Side-chain swaps in a minibinder against a Pseudomonas DUF2591 domain-containing protein

Target sequence: MNRLVSVRTEELTGPALDWAINAIEGDQQPGTGQLQLFALPDAEQLITKYGVWVDVGHRHTWLADATKDPFNRQHGETRTIAVFRAVVFAKRGAAMKVPAELIQQ

Starting binder sequence: MTEEERKRLERKEIMKDYHRASAKLNSLIAELNAISEDDENFEDLLLDIKHTILHIIEILDDYKEV

A model of the two together, with the target as the first chain:
């Protein structure tokens, strides 16, 4: 029984963030008998697809924005995390509902 | 290590980040001044400048809070 909980996009990480990206990308392929695929999109594929602005942040962080509004930029400890959060923000906003069992850790 | 020594090292690292971002901003401004408003990259360059300015503000806020 999967309960959905709202998580701020800037706090998404790990399996919850991966799930969020798969949900967004799954919605982009209507008409395919969507069997869940393990294959996460590569961050570089998302950068090209959504025109994501990406840069090195300070203190060994990364910055990304997929909204063309610098106030919406996302931070991440890796390039992939920043890009994934930027895409989630652009497609679902500042928070997204994810399965509660993915929030641990 | 003392708290004062820790703060000094942290500020030093923040200043490295500042100098890197400042150098990027200078390069972006030079690039913007070299192209016309009709250039296909003009809007992306303006956006990159805006992102960099906001990043510098964030760095300076972190320095103040150490």
């Amino acid at each position: 029984m999967n309960r959905l909980v709202s998580v701020r996009t800037e706090e998404l990480t790990g399996p919850a963030l991966d799930w969020a990206i798969n949900a967004i990308e799954g919605d982009q392929q209507p008409g395919t008998g969507q069997l869940q695929l393990f294959a996460l999109p590569d961050a570089e594929q998302l950068i090209t697809k959504y025109g994501v602005w990406v840069d090195v942040g300070h203190r060994h962080t990364w910055l990304a924005d997929a909204t063309k509004d610098p106030f919406n930029r996302q931070h991440g400890e890796t390039r992939t995390i920043a890009v994934f959060r930027a895409v989630v923000f652009a497609k679902r906003g500042a928070a997204m509902k994810v399965p509660a069992e993915l929030i641990q850790q | 290590m003392t708290e004062e020594e820790r703060k000094r090292l942290e500020r030093k690292e923040i200043m490295k980040d500042y100098h890197r971002a400042s150098a990027k901003l200078n390069s972006l401004i030079a690039e913007l001044n070299a192209i016309s408003e009709d250039d296909e990259n003009f809007e992306d360059l303006l956006l990159d400048i805006k992102h960099t300015i906001l990043h510098i503000i964030e760095i300076l806020d972190d320095y103040k809070e150490v």

The site on this DUF2591 domain-containing protein spans strand residues W53, D55, V56, G57, H58, L63, D65 and H75, loop residues R59, K68 and R73, and helical residues P70 and F71. The 66-residue binder meets it with two helices. Helix 1 initially touches target D55, H58 and R59, while helix 2 reaches from W53 and P70 across to H58 and H75.

All structures here, and all effects of swaps on binding, are computed rather than measured. Each round is compared with the parent sequence, meaning the best design so far, which at first is the starting binder.

Round 1. What does A21->F, in helix 1, do to binding?

Prediction: Computed binding goes down sharply. Binder A21 has no stable contact with the target, and with phenylalanine the binder cannot be placed reliably. The ring may be hard to accommodate in this particular sequence, but no contact establishes a cause.

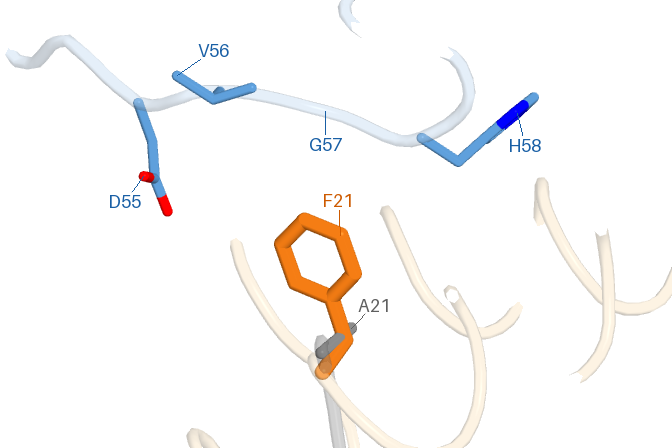
A21->F near target D55, V56, G57 and H58, with the old side chain gray, the new one orange and target residues blue. Each close-up shows one of several predicted models, with close polar atoms joined by dashes; the text goes by what most predictions agree on, which may be fewer bonds.

Round 2. How does H55->T, in helix 2, fare?

Prediction: It is predicted to impair binding. Binder H55 rests against target G57 and L63 and hydrogen-bonds to H58, including its backbone. The variant's position is uncertain, but the shorter threonine probably cannot reproduce those contacts.

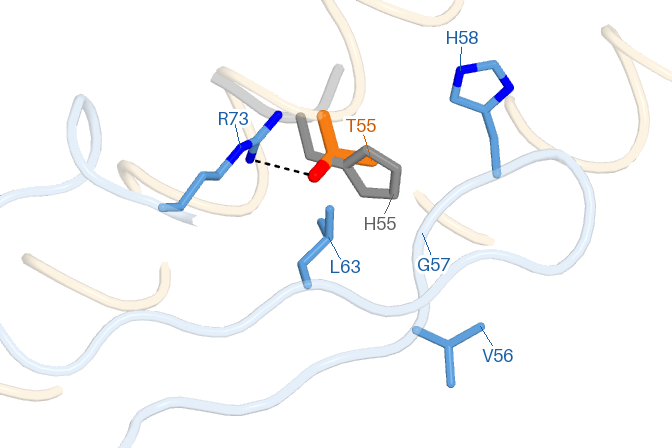
H55->T beside target G57, H58, L63 and R73.

Round 3. What follows from H51->S, in helix 2?

Prediction: The modelled interface deteriorates severely. Binder H51 lies against target W53, D65 and P70 and hydrogen-bonds to D65, whereas serine yields no dependable complex. A small hydroxyl group presumably cannot replace a ring that both fills space and forms a hydrogen bond.

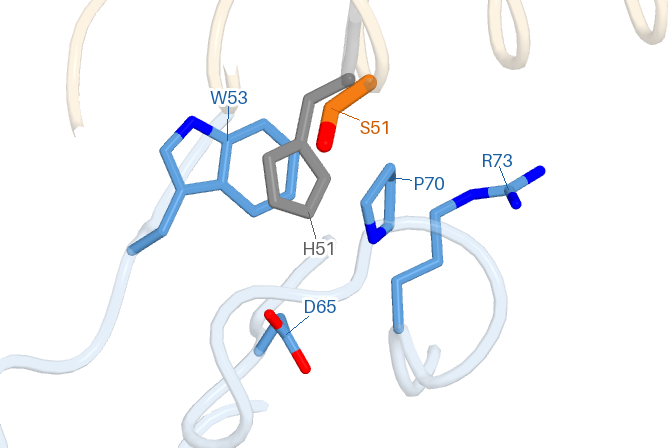
H51->S among target W53, D65, P70 and R73.

Round 4. What is the effect of E58->N, in helix 2?

Prediction: The swap is predicted to destabilize the complex greatly. Binder E58 forms a salt bridge with target R73, hydrogen-bonds to H75 and touches H58. Asparagine is shorter and neutral, so lost reach and charge may explain why no clear binding arrangement emerges.

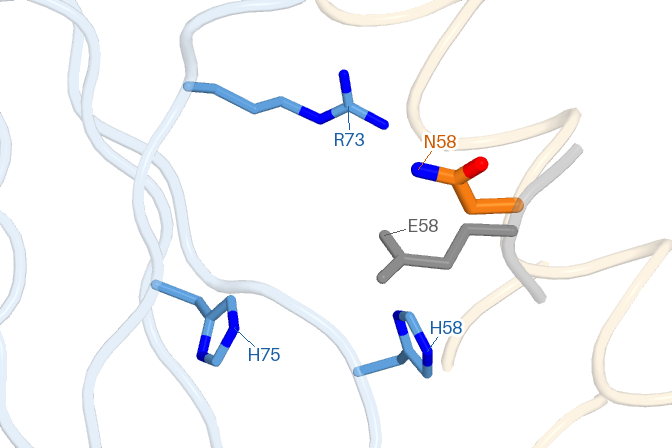
E58->N with target H58, R73 and H75.

Round 5. How does the complex respond to D48->F, in helix 2?

Prediction: Computed binding goes down. Binder D48 accepts a hydrogen bond from target W53, which phenylalanine's side chain cannot do. The variant's placement is unreliable, leaving no evidence that aromatic packing compensates.

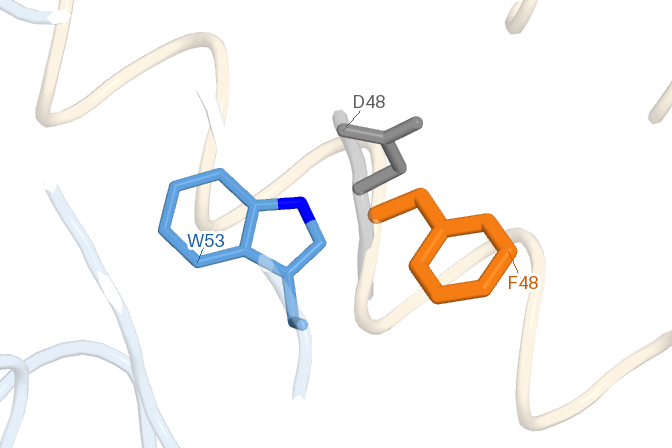
D48->F next to target W53.

Round 6. What happens when E10->D in helix 1 accompanies H55->T in helix 2?

Prediction: The modelled interface improves greatly, and this variant becomes the parent sequence. Binder E10 lies along target R59 and forms a salt bridge with it, while the shorter D10 only grazes it. Binder T55 trades histidine's contacts with target G57, H58 and L63 for a hydrogen bond to R73. Binder H51 and L54 also settle against R73, with H51 adding a hydrogen bond, while binder E58 loses its contacts with target H58 and H75.

This regrouping around R73 may underlie the gain. Since H55->T alone is unfavorable, E10->D evidently matters in its company, although the light contact at D10 does not explain how.

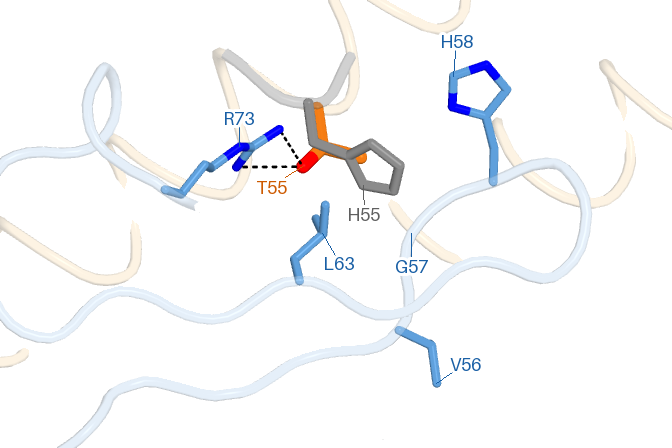
H55->T, one of the paired swaps, near target G57, H58, L63 and R73.

Round 7. What does D17->N, in helix 1, do to this parent sequence?

Prediction: It is predicted to impair binding severely. Binder D17 touches target H58 and hydrogen-bonds to the backbone of R59, but the asparagine variant finds no convincing fit. The two side chains are similar in size, which suggests that the charged carboxylate matters.

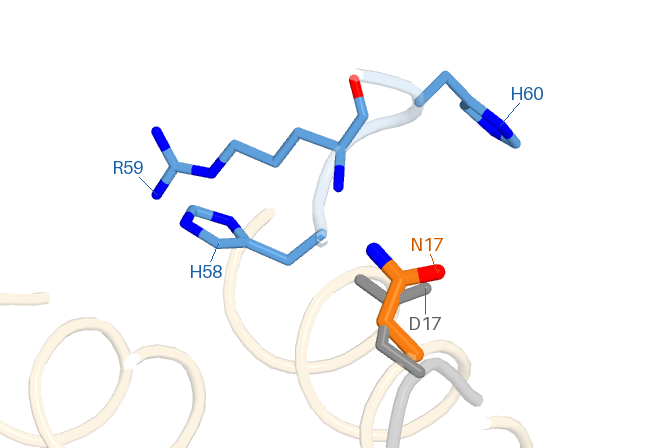
D17->N beside target H58, R59 and H60.

Round 8. How does R20->K, in helix 1, turn out?

Prediction: Computed binding goes down steeply. In the parent sequence, binder R20 leans on target V56 and hydrogen-bonds to the backbones of V56 and G57. Lysine keeps the charge yet gives no trustworthy complex, perhaps because its single amine cannot span backbone groups as arginine's broad tip does.

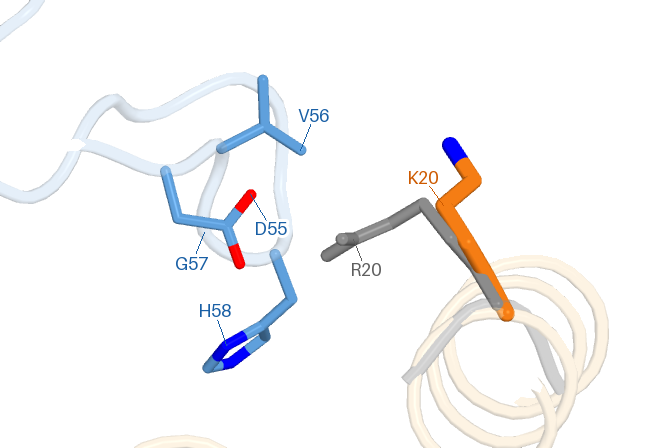
R20->K laid onto the parent's pose, with target D55, V56, G57 and H58.

Round 9. What comes of T55->D, in helix 2?

Prediction: The swap is predicted to destabilize the complex strongly. Binder T55 hydrogen-bonds to target R73, and although aspartate could in principle pair with arginine, the binder's position becomes uncertain. A carboxylate may be costly to bury here, particularly near the target's own acidic D55.

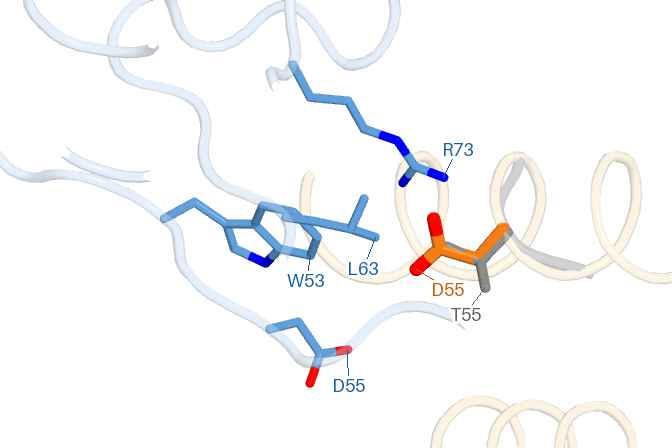
T55->D overlaid on the parent's pose, with target W53, D55, L63 and R73.

Round 10. What is the joint effect of R20->E in helix 1 and D48->K in helix 2?

Prediction: The modelled interface deteriorates. Neither new side chain keeps a steady contact, so the hydrogen bonds to target V56, G57 and W53 disappear. Binder I14 also parts from target R59, and binder H51 stops packing against D65, though binder E58 regains its bond to H75. The lost contacts plausibly outweigh that gain, but the two charge reversals cannot be judged separately.

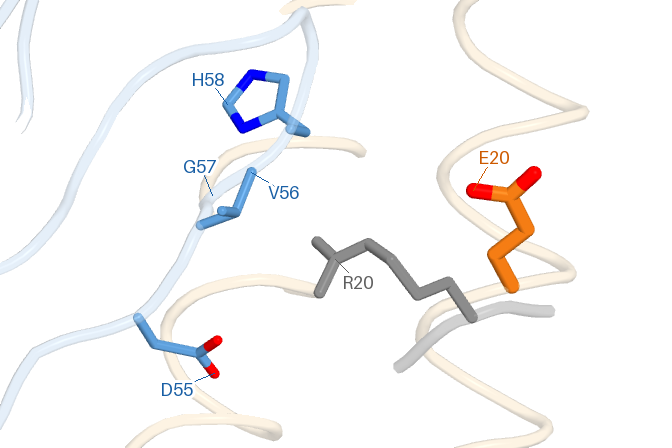
R20->E near target D55, V56, G57 and H58.

Round 11. How do D17->Q in helix 1 and D48->F in helix 2 fare together?

Prediction: Computed binding goes far down, with no well-defined complex. Glutamine removes the charge and lengthens the side chain that meets target H58 and the R59 backbone, while phenylalanine removes the acceptor for W53. Either or both could be responsible.

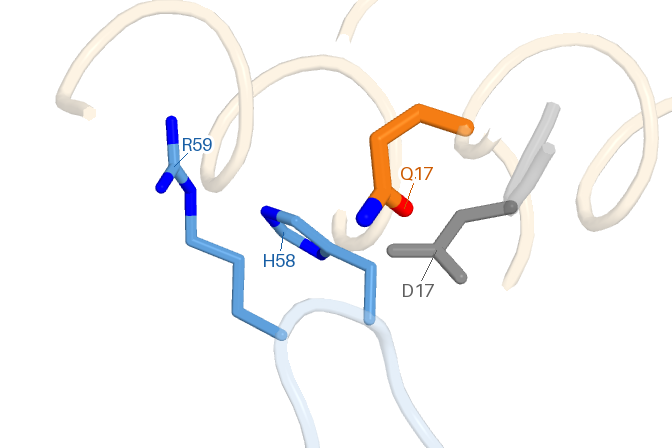
D17->Q laid onto the parent's pose beside target H58 and R59.

Round 12. What does L54->Q, in helix 2, change?

Prediction: It is predicted to impair binding greatly. Binder L54 nestles against target P70, F71 and R73, whereas the glutamine variant has no reliable placement. Proline and phenylalanine offer a nonpolar surface that probably suits leucine much better than a polar amide.

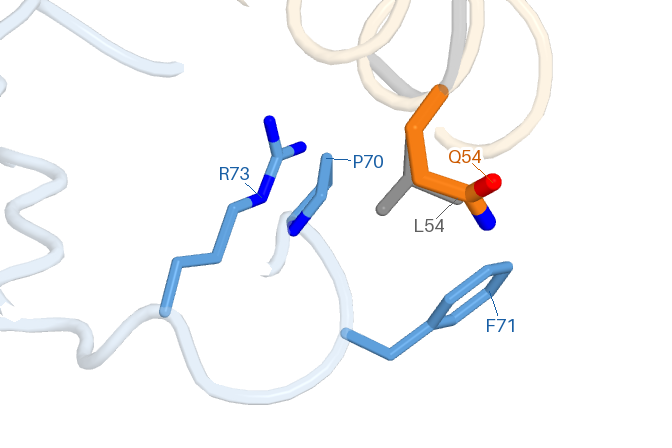
L54->Q superimposed on the parent's pose, with target P70, F71 and R73.

Round 13. How does K50->M, in helix 2, affect the complex?

Prediction: The swap is predicted to stabilize the complex, and M50 joins the parent sequence. Both side chains touch target P70, but uncharged methionine may be the better partner for that nonpolar ring. Farther away, binder I14 gains packing against target H58, binder D17 hydrogen-bonds to the same histidine, and binder E58 bonds to H75, so part of the benefit may be indirect.

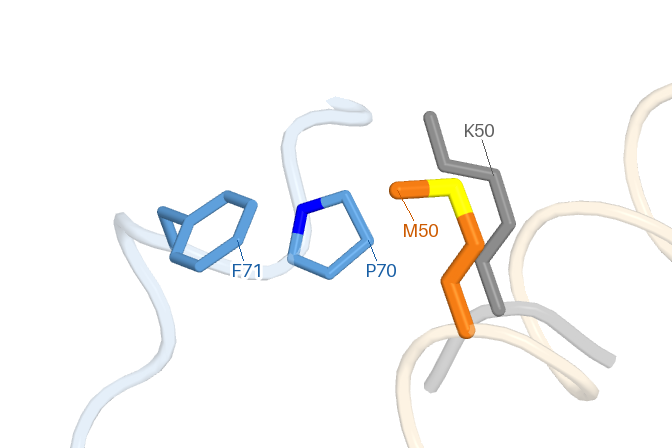
K50->M next to target P70 and F71.

Round 14. What does A21->F, in helix 1, do in the current parent sequence?

Prediction: Computed binding goes up, and F21 is carried forward. Where alanine has no lasting contact, phenylalanine reaches target G57, whose lack of a side chain can leave room for a ring. Binder T55 also meets G57, while binder H51 loses its packing against D65. The contrast with round 1 suggests that the intervening swaps change how the ring is accommodated.

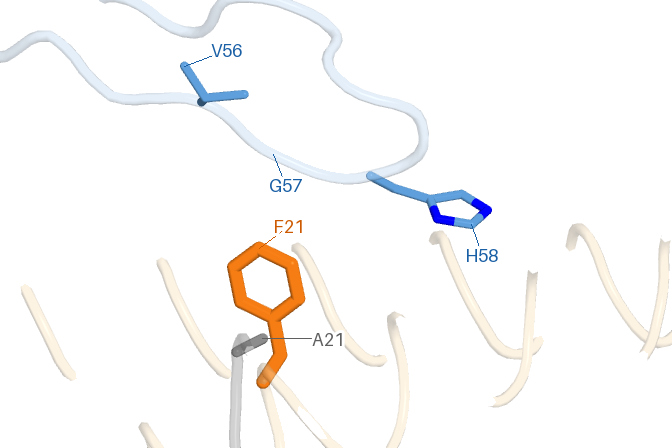
A21->F beside target V56, G57 and H58.

Round 15. What follows from K24->F in helix 1 together with E58->G in helix 2?

Prediction: The modelled interface deteriorates sharply. Binder K24's salt bridge to target D55 is gone, and F24 finds no steady partner. Binder G58 only brushes target H58, giving up glutamate's salt bridge to R73 and hydrogen bond to H75. Binder F21 gains contact with target H58, but I14's packing and D17's hydrogen bond there are lost, as is a salt bridge that binder D10 makes with R59 in this parent. Lost charge pairing is a likely cause, and glycine may also loosen the helix, but neither swap is isolated.

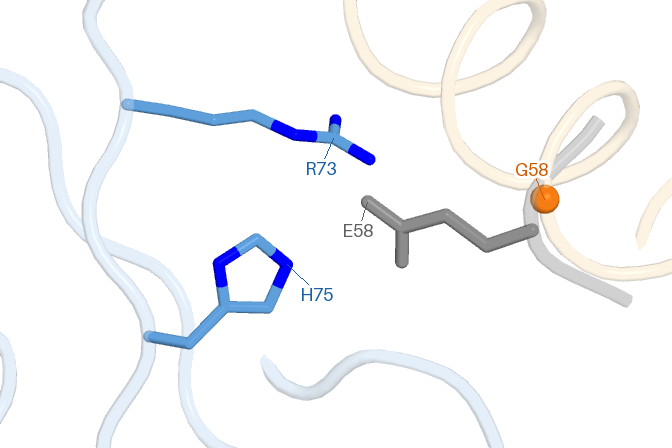
E58->G with target R73 and H75.

Round 16. How does D17->S, in helix 1, perform?

Prediction: It is predicted to impair binding strongly. Serine still touches target H58 but lacks aspartate's hydrogen bonds to H58 and the R59 backbone. Binder I14 and T55 lose their packing against target H58 and G57 respectively, although binder F21 now reaches H58. As with asparagine, the missing carboxylate appears to be the problem.

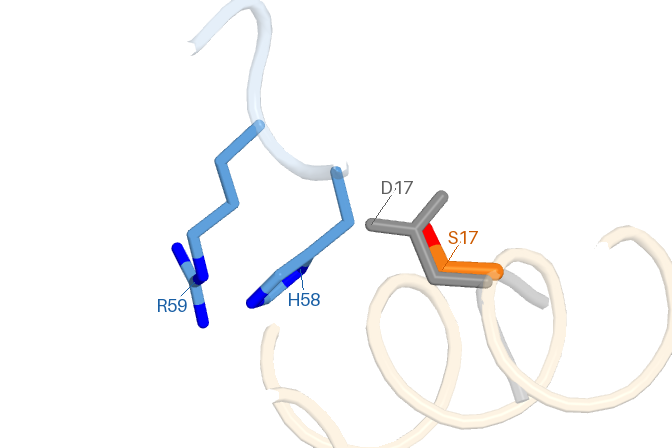
D17->S near target H58 and R59.

Round 17. What is the effect of F21->V, in helix 1?

Prediction: Computed binding is essentially unchanged, and the parent sequence keeps F21. Valine has no persistent target contact, and binder T55 also leaves G57. In possible compensation, binder R20 hydrogen-bonds to the G57 backbone and binder H51 returns to target D65. The ring's contact with G57 therefore seems dispensable.

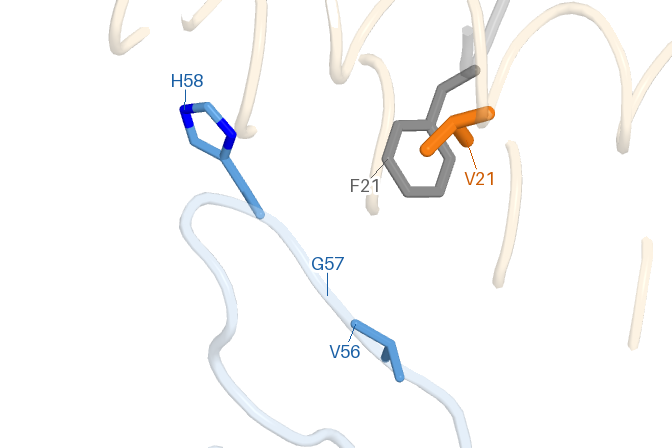
F21->V alongside target V56, G57 and H58.

Round 18. What about F21->W at the same position?

Prediction: The swap is predicted to destabilize the complex. Tryptophan covers target G57 as phenylalanine does, but binder D17 loses its hydrogen bond to the R59 backbone. The larger ring may nudge helix 1 enough to disturb this neighbor one turn away.

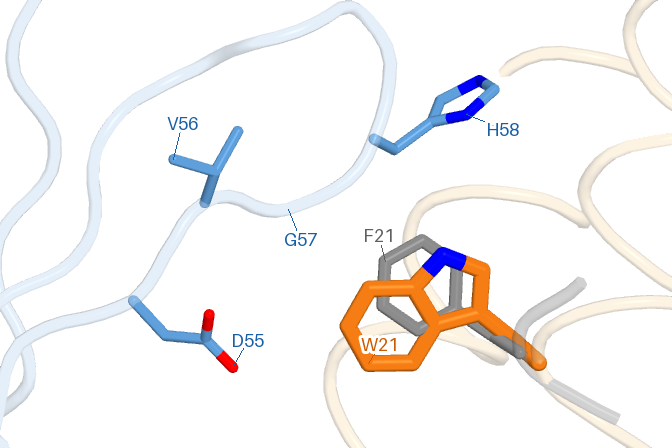
F21->W near target D55, V56, G57 and H58.

Round 19. How do T55->I and I59->F, both in helix 2, fare?

Prediction: Computed binding goes down greatly, and the binder cannot be positioned with confidence. Binder T55 touches target G57 and hydrogen-bonds to R73, while binder I59 rests on target H58. Isoleucine lacks the hydroxyl for that bond and phenylalanine may crowd H58, though their separate contributions are unknown.

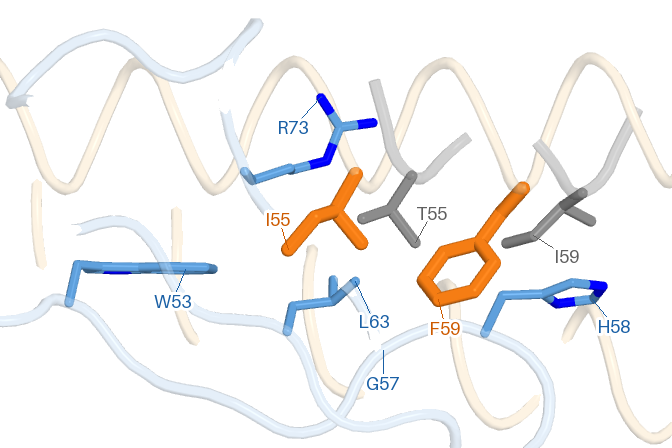
T55->I and I59->F with target W53, G57, H58, L63 and R73.

The best design overall comes from round 14 and carries E10->D, A21->F, K50->M and H55->T. Its interface is modelled with confidence, and its predicted binding is far better than that of the starting binder.

Final binder sequence: MTEEERKRLDRKEIMKDYHRFSAKLNSLIAELNAISEDDENFEDLLLDIMHTILTIIEILDDYKEV

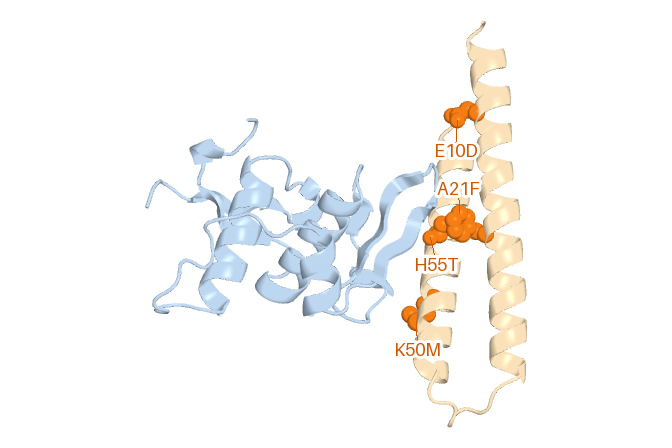
The whole final complex, with the target pale blue, the binder pale orange and the side chains that differ from the start as orange spheres.

Against this target, the predictions favor a binder that surrounds H58 and R73 with well-matched partners and covers the nonpolar patch at P70 and F71. On binder helix 1, that means aspartate at 17 for target H58 and the R59 backbone, with D10 and K24 pairing with target R59 and D55. Arginine is preferred to lysine at 20, although it has no steady contact in the final model. Position 21 accepts phenylalanine or valine once the other retained swaps are present.

On binder helix 2, the predictions favor nonpolar L47, M50 and L54 around target P70, histidine at 51 against W53, P70 and R73, and glutamate at 58 for R73 and H75. Threonine at 55 adds a hydrogen bond to R73, but is favored only alongside D10. Binder I59 and D62 complete the contacts with target H58, and D62 also pairs with R59.

The models argue against neutralizing binder D17 or E58, shrinking H51, making L54 polar, or placing aspartate at 55, phenylalanine at 48 or tryptophan at 21. They also caution against judging a swap in just one sequence, since its predicted effect can reverse when other positions change.